The site on this hydrolase from Hymenobacter lapidiphilus posed a mixed chemical problem. Much of it was loop, with exposed backbone groups and charged side chains interspersed among prolines, methionines and aromatic rings. An antibody Fv had to cover the nonpolar patches without leaving the polar groups beside them unpaired.

Target sequence: MTPNRHGNYPCPCCGFYTLETPPDNTFDICPVCFWEDDGVQLGNPTYAGGANMLSLEQARQHFAQHGSCEPGMQPHVRRPLADELPD

Starting Fv: VH: EVKLEESGGGLVQPGGSMKLSCVASGFNFKSAFMNWVRQSPEKGLEWVAEIQSKGMGYGTHYAESVKGRFTISRDDSKSSVYLQMNNLRPEDTGIYYCTRGGARGLAYWGQGTLVTVSA VL: DIVLTQSPASLAVSLGQRATISCRASESVIEEGYSLLNWFQQKPGQPPKLLIYSASNLQSGVPARFSGSGSGTDFSLNIHPMEEDDIAMYFCQQNKEIPPTFGGGTKLEIK

Predicted complex (target, then binder):
Amino acid sequence: MTPNRHGNYPCPCCGFYTLETPPDNTFDICPVCFWEDDGVQLGNPTYAGGANMLSLEQARQHFAQHGSCEPGMQPHVRRPLADELPD
Amino acid sequence: EVKLEESGGGLVQPGGSMKLSCVASGFNFKSAFMNWVRQSPEKGLEWVAEIQSKGMGYGTHYAESVKGRFTISRDDSKSSVYLQMNNLRPEDTGIYYCTRGGARGLAYWGQGTLVTVSA
Amino acid sequence: DIVLTQSPASLAVSLGQRATISCRASESVIEEGYSLLNWFQQKPGQPPKLLIYSASNLQSGVPARFSGSGSGTDFSLNIHPMEEDDIAMYFCQQNKEIPPTFGGGTKLEIK
């Protein structure tokens, strides 16, 4: 997995470069979409029931439509910062 | 495994002050939102305060009943969250839990520390 | 604030039978089609433990005899078959808006 020019890695849910290390079951929480990095859900994108309420597939769709990985999280997230964008 | 351990509770007189601490392990503390929730026989479970992650700029929220009297803070280098409680009232009596917020709300809880506010 | 009213306040159930606990919200807890209503179990001397999230989803490690149902404002926690390990307080909790709020609790005992 390739970081952006700022050394940040993409969140599996929203795609913004908010992670300091590659997403690999780290349980880091993305500040842009609130996705928690669960390796079972990353390896099994249809699985709901890991660290996140929605599966990765559902969370990606929810983010695209509503701006967070799942319902109720919009007050707890923010827009990406300049160094969190792809190159 | 997520582990949260509260300390600092005890007996205090009305109008007094107390600071609670919670030490966390088993997750990336700086990326997590942290909360305090209290429990009493009279009021049951009552959310008290939240502090957001470093990535969110450490924003805070408070229950109306404690706003202006309580301050939540954190030290990411010590994986710790704190609750400074001032001008304590008898209705603040209860067990205070440290919780980690997540996609499923308040999923992880410490064992609690007892605060008794009594003359 | 969203007020959660639980009933009954206390319930005694024979081993192997069905226990049903109700939670009613003062306003809808639906956000984008999801009911943001959770259930917690609390045994004496322990912190609350998450059982059910988003009305009906079983938390990892929770036995299948626990189930949740309902939507919007009216919710139920169901335990079948009742076991000795299930003697506890049970709380509903909404996560739709700040402040998150809890129900008053239901004490579950063996008859």
């Amino acid at each position: 997995m390739t970081p952006n020019r700022h050394g940040n890695y993409p969140c599996p849910c929203c795609g913004f470069y908010t992670l300091e290390t590659p997403p690999d079951n780290t349980f880091d929480i993305c500040p842009v979409c609130f996705w928690e990095d669960d390796g079972v859900q990353l390896g099994n994108p249809t699985y709901a029931g890991g660290a996140n309420m929605l599966s990765l597939e559902q969370a990606r769709q929810h983010f695209a439509q509503h701006g967070s990985c799942e319902p109720g999280m919009q007050p707890h997230v923010r827009r990406p910062l300049a160094d969190e964008l792809p190159d | 495994e997520v582990k949260l351990e509260e300390s600092g509770g005890g007996l205090v007189q009305p109008g007094g002050s107390m600071k609670l601490s919670c030490v966390a392990s088993g997750f990336n503390f700086k990326s997590a939102f942290m909360n305090w929730v209290r429990q009493s026989p009279e009021k049951g479970l009552e959310w008290v305060a939240e502090i957001q992650s470093k990535g969110m700029g450490y924003g805070t929220h408070y229950a109306e009943s404690v706003k202006g009297r309580f301050t939540i803070s954190r030290d990411d280098s010590k994986s710790s969250v704190y609750l400074q409680m001032n001008n304590l009232r008898p209705e603040d009596t209860g067990i205070y839990y440290c919780t980690r917020g997540g996609a499923r709300g308040l999923a992880y809880w410490g064992q609690g520390t007892l605060v008794t506010v009594s003359a | 604030d969203i007020v959660l009213t639980q009933s009954p306040a206390s319930l005694a159930v024979s081993l192997g039978q069905r226990a049903t606990i109700s939670c009613r919200a003062s306003e809808s807890v639906i956000e984008e089609g999801y009911s943001l209503l959770n259930w917690f179990q609390q045994k004496p001397g322990q912190p609350p433990k998450l059982l059910i999230y988003s009305a009906s989803n079983l938390q990892s490690g929770v036995p299948a005899r626990f189930s949740g149902s309902g939507s919007g404002t009216d919710f139920s926690l169901n335990i079948h078959p009742m076991e000795e390990d299930d003697i506890a307080m049970y709380f509903c909790q909404q996560n739709k808006e700040i402040p998150p709020t809890f129900g008053g609790g239901t004490k579950l005992e063996i008859k």

Residues are numbered sequentially along each chain, not by an antibody convention. All structures were modelled, and their effects on binding were computed rather than measured.

## Round 1: heavy-chain 104

After R to N at heavy-chain position 104, in CDR-H3, predicted affinity was about the same. Arginine had hydrogen-bonded to the backbone of target G49, G50 and N52, while asparagine bonded to that of G50 and A51. A neutral amide apparently served this loop about as well as a charged group. The starting design remained the best so far.

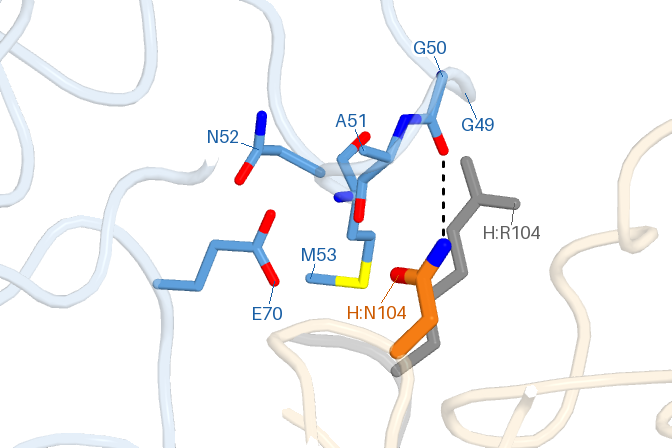
Heavy-chain R to N at position 104 beside target G49 to N52, with the old side chain gray, the new one orange and target residues blue. Throughout, dashed lines are the polar contacts of just the one model drawn; the description keeps to bonds found in a majority of the models.

## Round 2: light-chain 32

For E to Q at light-chain position 32, in CDR-L1, the predicted binding outlook was neutral. Glutamine kept the hydrogen bonds to target H62 and H66, lost the one to Q74, and rested against P71 instead of H62. The negative charge seemed dispensable, but the change was not kept.

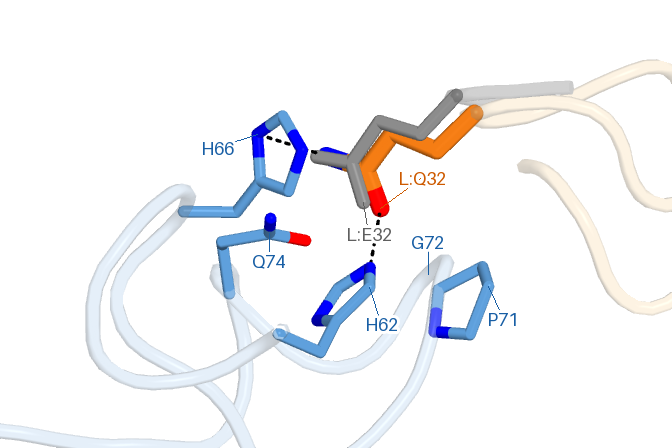
Light-chain E to Q at position 32, with target H62, H66, P71 and Q74.

## Round 3: heavy-chain 55 and light-chain 34

The variant with G to T at heavy-chain position 55 and Y to W at light-chain position 34 had lower predicted affinity than the best design so far. Threonine, in CDR-H2, retained the backbone hydrogen bond to target R78 and added contact with P31. Tryptophan, in CDR-L1, reached target M53 as well as L54 and P71. These added contacts did not explain the decline, and neither change was tested alone. Both were dropped.

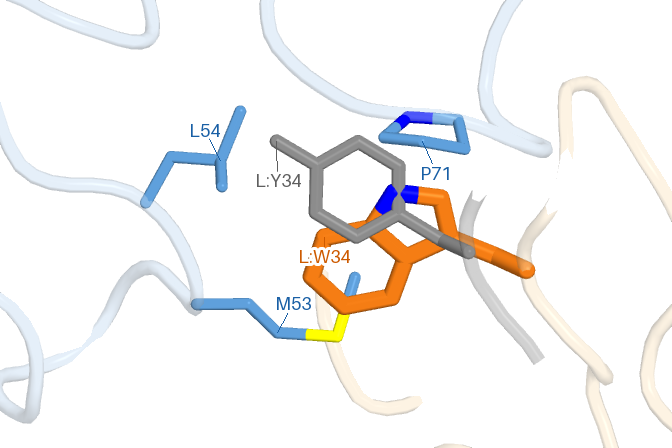
Light-chain Y to W at position 34, with target M53, L54 and P71.

## Round 4: light-chain 31

After E to I at light-chain position 31, predicted affinity was higher. Glutamate had lain against target P71 without a hydrogen bond or salt bridge, and isoleucine settled against neighbouring G72. Removing an unpaired charge from this nonpolar spot plausibly helped. The heavy chain also adjusted: its A103 met target E70 and M73, and its S31 replaced its N28 as hydrogen-bond partner to target D28. This became the best design so far.

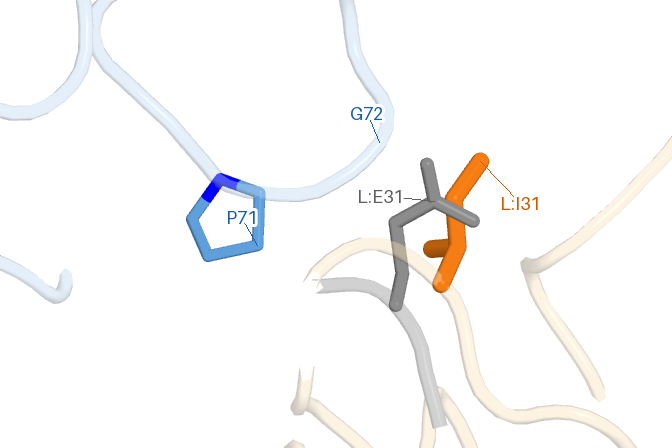
Light-chain E to I at position 31, with target P71 and G72.

## Round 5: heavy-chain 31

With S to T at heavy-chain position 31, in CDR-H1, the predicted outlook was negative. Threonine still lay against target D28 and I29 and bonded to the I29 backbone, but the hydrogen bond to D28 disappeared, as did contact between heavy-chain A103 and target M73. The extra methyl may have been awkward against this strand. Serine stayed.

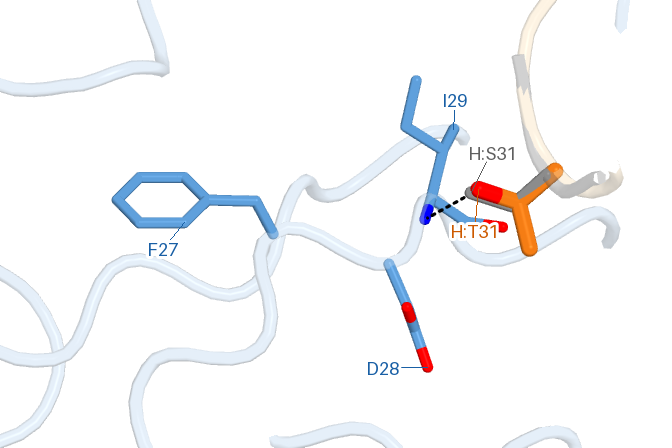
Heavy-chain S to T at position 31, with target D28 and I29.

## Round 6: light-chain 32

The variant with Y in place of E at light-chain position 32 roughly matched the best design so far in predicted affinity. Tyrosine lay against target H62 and H66 but gave up glutamate's hydrogen bonds to H62, Q74 and the G72 backbone. Ring packing seemed to compensate for the lost polar contacts. The change was not kept.

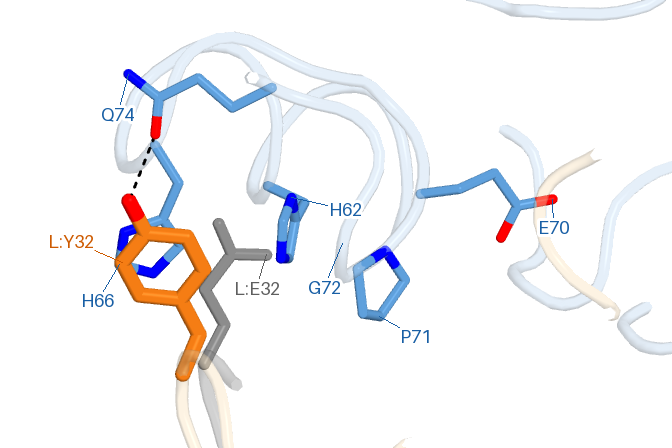
Light-chain E to Y at position 32, with target H62, H66, G72 and Q74.

## Round 7: heavy-chain 28

After N to H at heavy-chain position 28, in CDR-H1, modelled affinity rose. Asparagine had touched only target D28, whereas histidine also reached F27, probably because its flat ring offered more surface to that aromatic neighbour. Elsewhere, light-chain E32 traded its bond to target Q74 for packing against H62, and heavy-chain M56 left target H76. The histidine was carried forward.

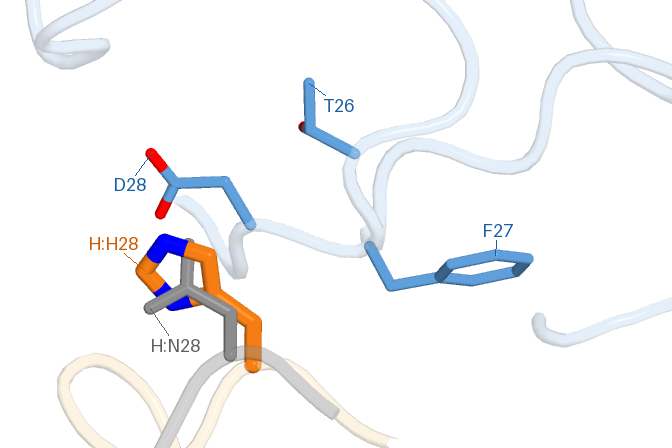
Heavy-chain N to H at position 28, with target F27 and D28.

## Round 8: heavy-chain 31 and light-chain 32

For S to G at heavy-chain position 31 together with E to G at light-chain position 32, the predicted outlook was strongly negative. The heavy-chain glycine made backbone hydrogen bonds to target D28 and I29 but lost serine's packing. The light-chain glycine abandoned target H62 and H66 and only grazed P71. Heavy-chain H28 also slid from target F27 to T26. Lost side-chain surface and added flexibility were plausible causes, though the blame could not be divided. Neither change was kept.

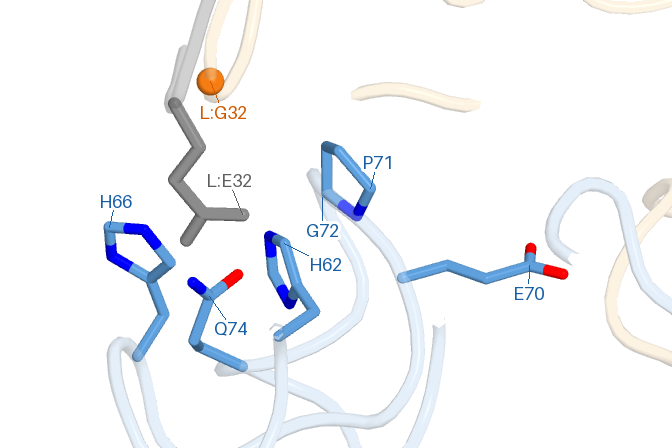
Light-chain E to G at position 32, with target H62, H66 and P71.

## Round 9: heavy-chain 103

The variant with A to P at heavy-chain position 103 fell far below the best design so far in predicted affinity. Alanine had touched target E70 and M73, while proline sat against F34, E36 and N52. Light-chain E32 also lost packing with target H62 and its bond to the G72 backbone. Proline restricts the backbone and lacks an amide hydrogen, so it may have reshaped CDR-H3 unfavourably. Alanine stayed.

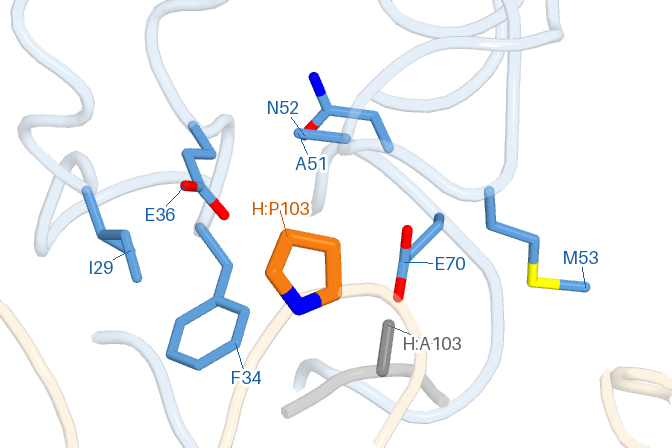
Heavy-chain A to P at position 103, with target F34, E36, N52 and E70.

## Round 10: heavy-chain 100 and light-chain 34

After R to F at heavy-chain position 100 and Y to M at light-chain position 34, predicted affinity was much lower. The CDR-H3 arginine's salt bridge to target E36 vanished, and phenylalanine found no stable partner. Methionine kept tyrosine's contact with target P71 but not with L54. A stranded carboxylate and poorer nonpolar coverage could each have contributed, and both changes were discarded.

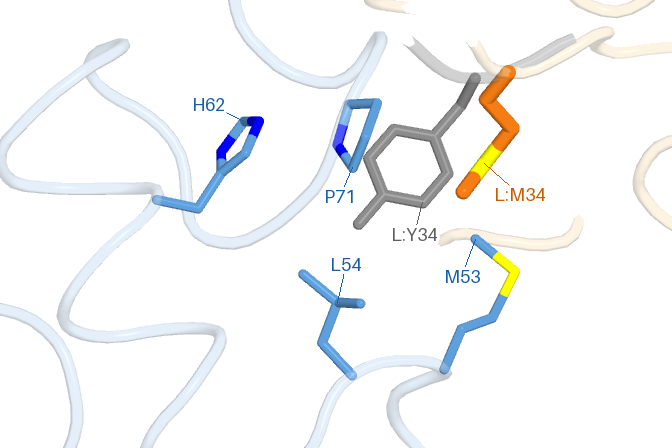
Light-chain Y to M at position 34, with target L54 and P71.

## Round 11: heavy-chain 28 and 31

With H to N at heavy-chain position 28 and S to V at heavy-chain position 31, the predicted outlook was much worse. The old residues had covered target F27, D28 and I29, but the variant could not be placed reliably, so its contacts offered no explanation. Asparagine had been tolerated earlier, which cast suspicion on valine, branched like threonine and lacking a hydroxyl, without proving it responsible. The pair was dropped.

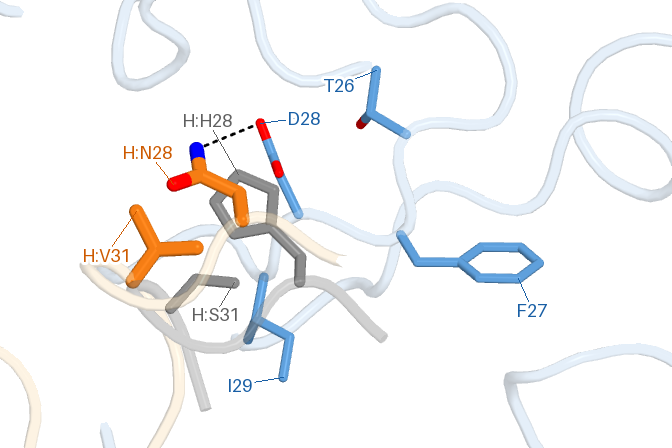
Heavy-chain H to N at position 28 and S to V at position 31, with target F27, D28 and I29.

## Round 12: heavy-chain 101 and light-chain 32

The variant with G to L at heavy-chain position 101 and E to Y at light-chain position 32 exceeded the best design so far in predicted affinity. Where the CDR-H3 glycine had made no lasting contact, leucine nestled against target F34 and H76. Tyrosine lay against target H62 and H66 and hydrogen-bonded to Q74, replacing glutamate's bonds to H62 and G72. Heavy-chain A103 shifted to target N52. Since tyrosine alone had been neutral in an earlier background, leucine's new packing was the likelier contributor, though it was never tested separately. Both changes were carried forward.

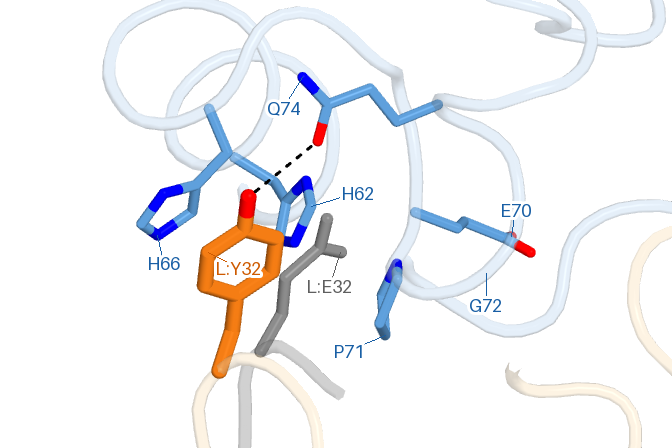
Light-chain E to Y at position 32, with target H62, H66, G72 and Q74.

## Round 13: heavy-chain 56

After M to T at heavy-chain position 56, in CDR-H2, computed affinity fell. Methionine had stretched across target P31, V77 and R78, whereas threonine reached only P31. The patch appeared to need a longer nonpolar side chain, and methionine stayed.

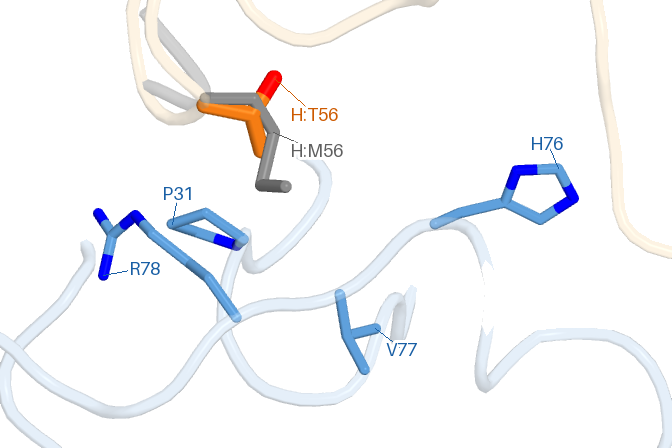
Heavy-chain M to T at position 56, with target P31, V77 and R78.

## Round 14: heavy-chain 30 and 56

For K to N at heavy-chain position 30 with M to G at heavy-chain position 56, the predicted outlook was negative. Asparagine, in CDR-H1, lost lysine's salt bridge to target E20 and made no steady contact in its place. Glycine merely brushed target P31 and R78. This agreed with the previous round on shortening M56, but left the salt bridge's own value unresolved. Neither change was kept.

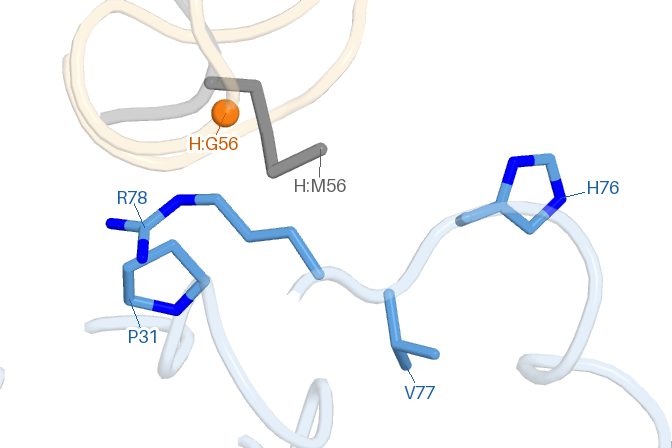
Heavy-chain M to G at position 56, with target P31, V77 and R78.

## Round 15: light-chain 36

The variant with L to I at light-chain position 36, in CDR-L1, had lower predicted affinity than the best design so far. Both isomers touched target P71, so the contacts did not explain the difference. Leucine stayed.

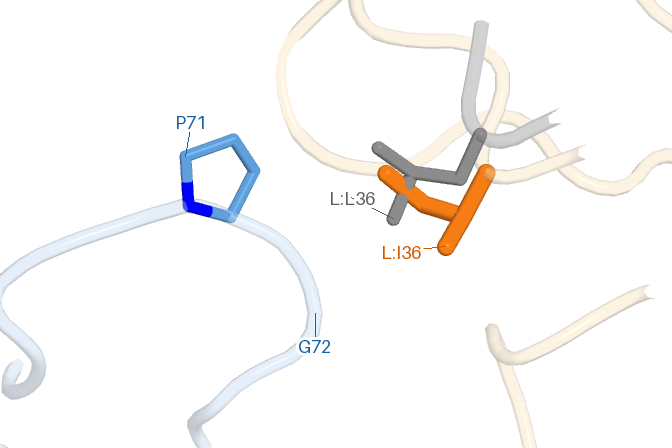
Light-chain L to I at position 36, with target P71 and G72.

## The resulting design and the site's preferences

The best overall was the round 12 design, carrying heavy-chain H28 and L101 and light-chain I31 and Y32. Its interface was confidently modelled, and its predicted binding was far better than the starting design's.

Final Fv: VH: EVKLEESGGGLVQPGGSMKLSCVASGFHFKSAFMNWVRQSPEKGLEWVAEIQSKGMGYGTHYAESVKGRFTISRDDSKSSVYLQMNNLRPEDTGIYYCTRLGARGLAYWGQGTLVTVSA VL: DIVLTQSPASLAVSLGQRATISCRASESVIIYGYSLLNWFQQKPGQPPKLLIYSASNLQSGVPARFSGSGSGTDFSLNIHPMEEDDIAMYFCQQNKEIPPTFGGGTKLEIK

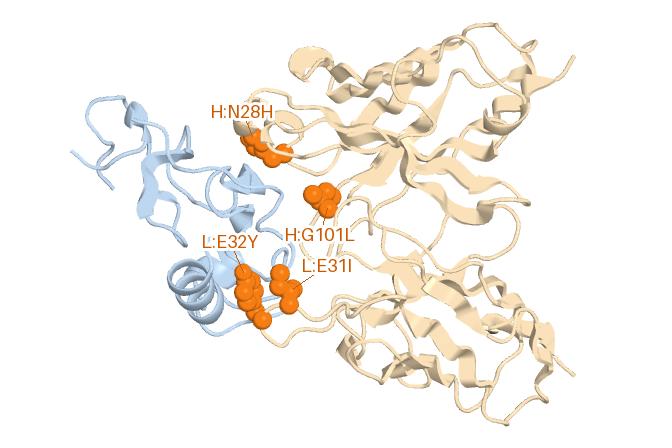
The whole final complex, with the target pale blue, the binder pale orange and side chains that differ from the start as orange spheres.

On the heavy chain, the predictions favoured histidine at 28 against target F27 and D28, a small serine at 31 beside I29, and a long methionine at 56 across P31, V77 and R78. The best design also covered target F34 and H76 with heavy-chain F33 and L101. It paired heavy-chain R100 and K30 with target E36 and E20, although neither salt bridge was tested alone. Heavy-chain 104 accepted either arginine or asparagine as a hydrogen-bond partner for the backbone around target G50.

On the light chain, the predictions favoured nonpolar cover around target P71, supplied by I31, Y34 and L36. Light-chain 32 tolerated glutamate, glutamine or tyrosine, each able to reach target H62 and H66. The predictions argued against an unpaired charge at light-chain 31, branching next to the backbone at heavy-chain 31 or light-chain 36, proline at heavy-chain 103, and shortening side chains that already spanned the target's surface.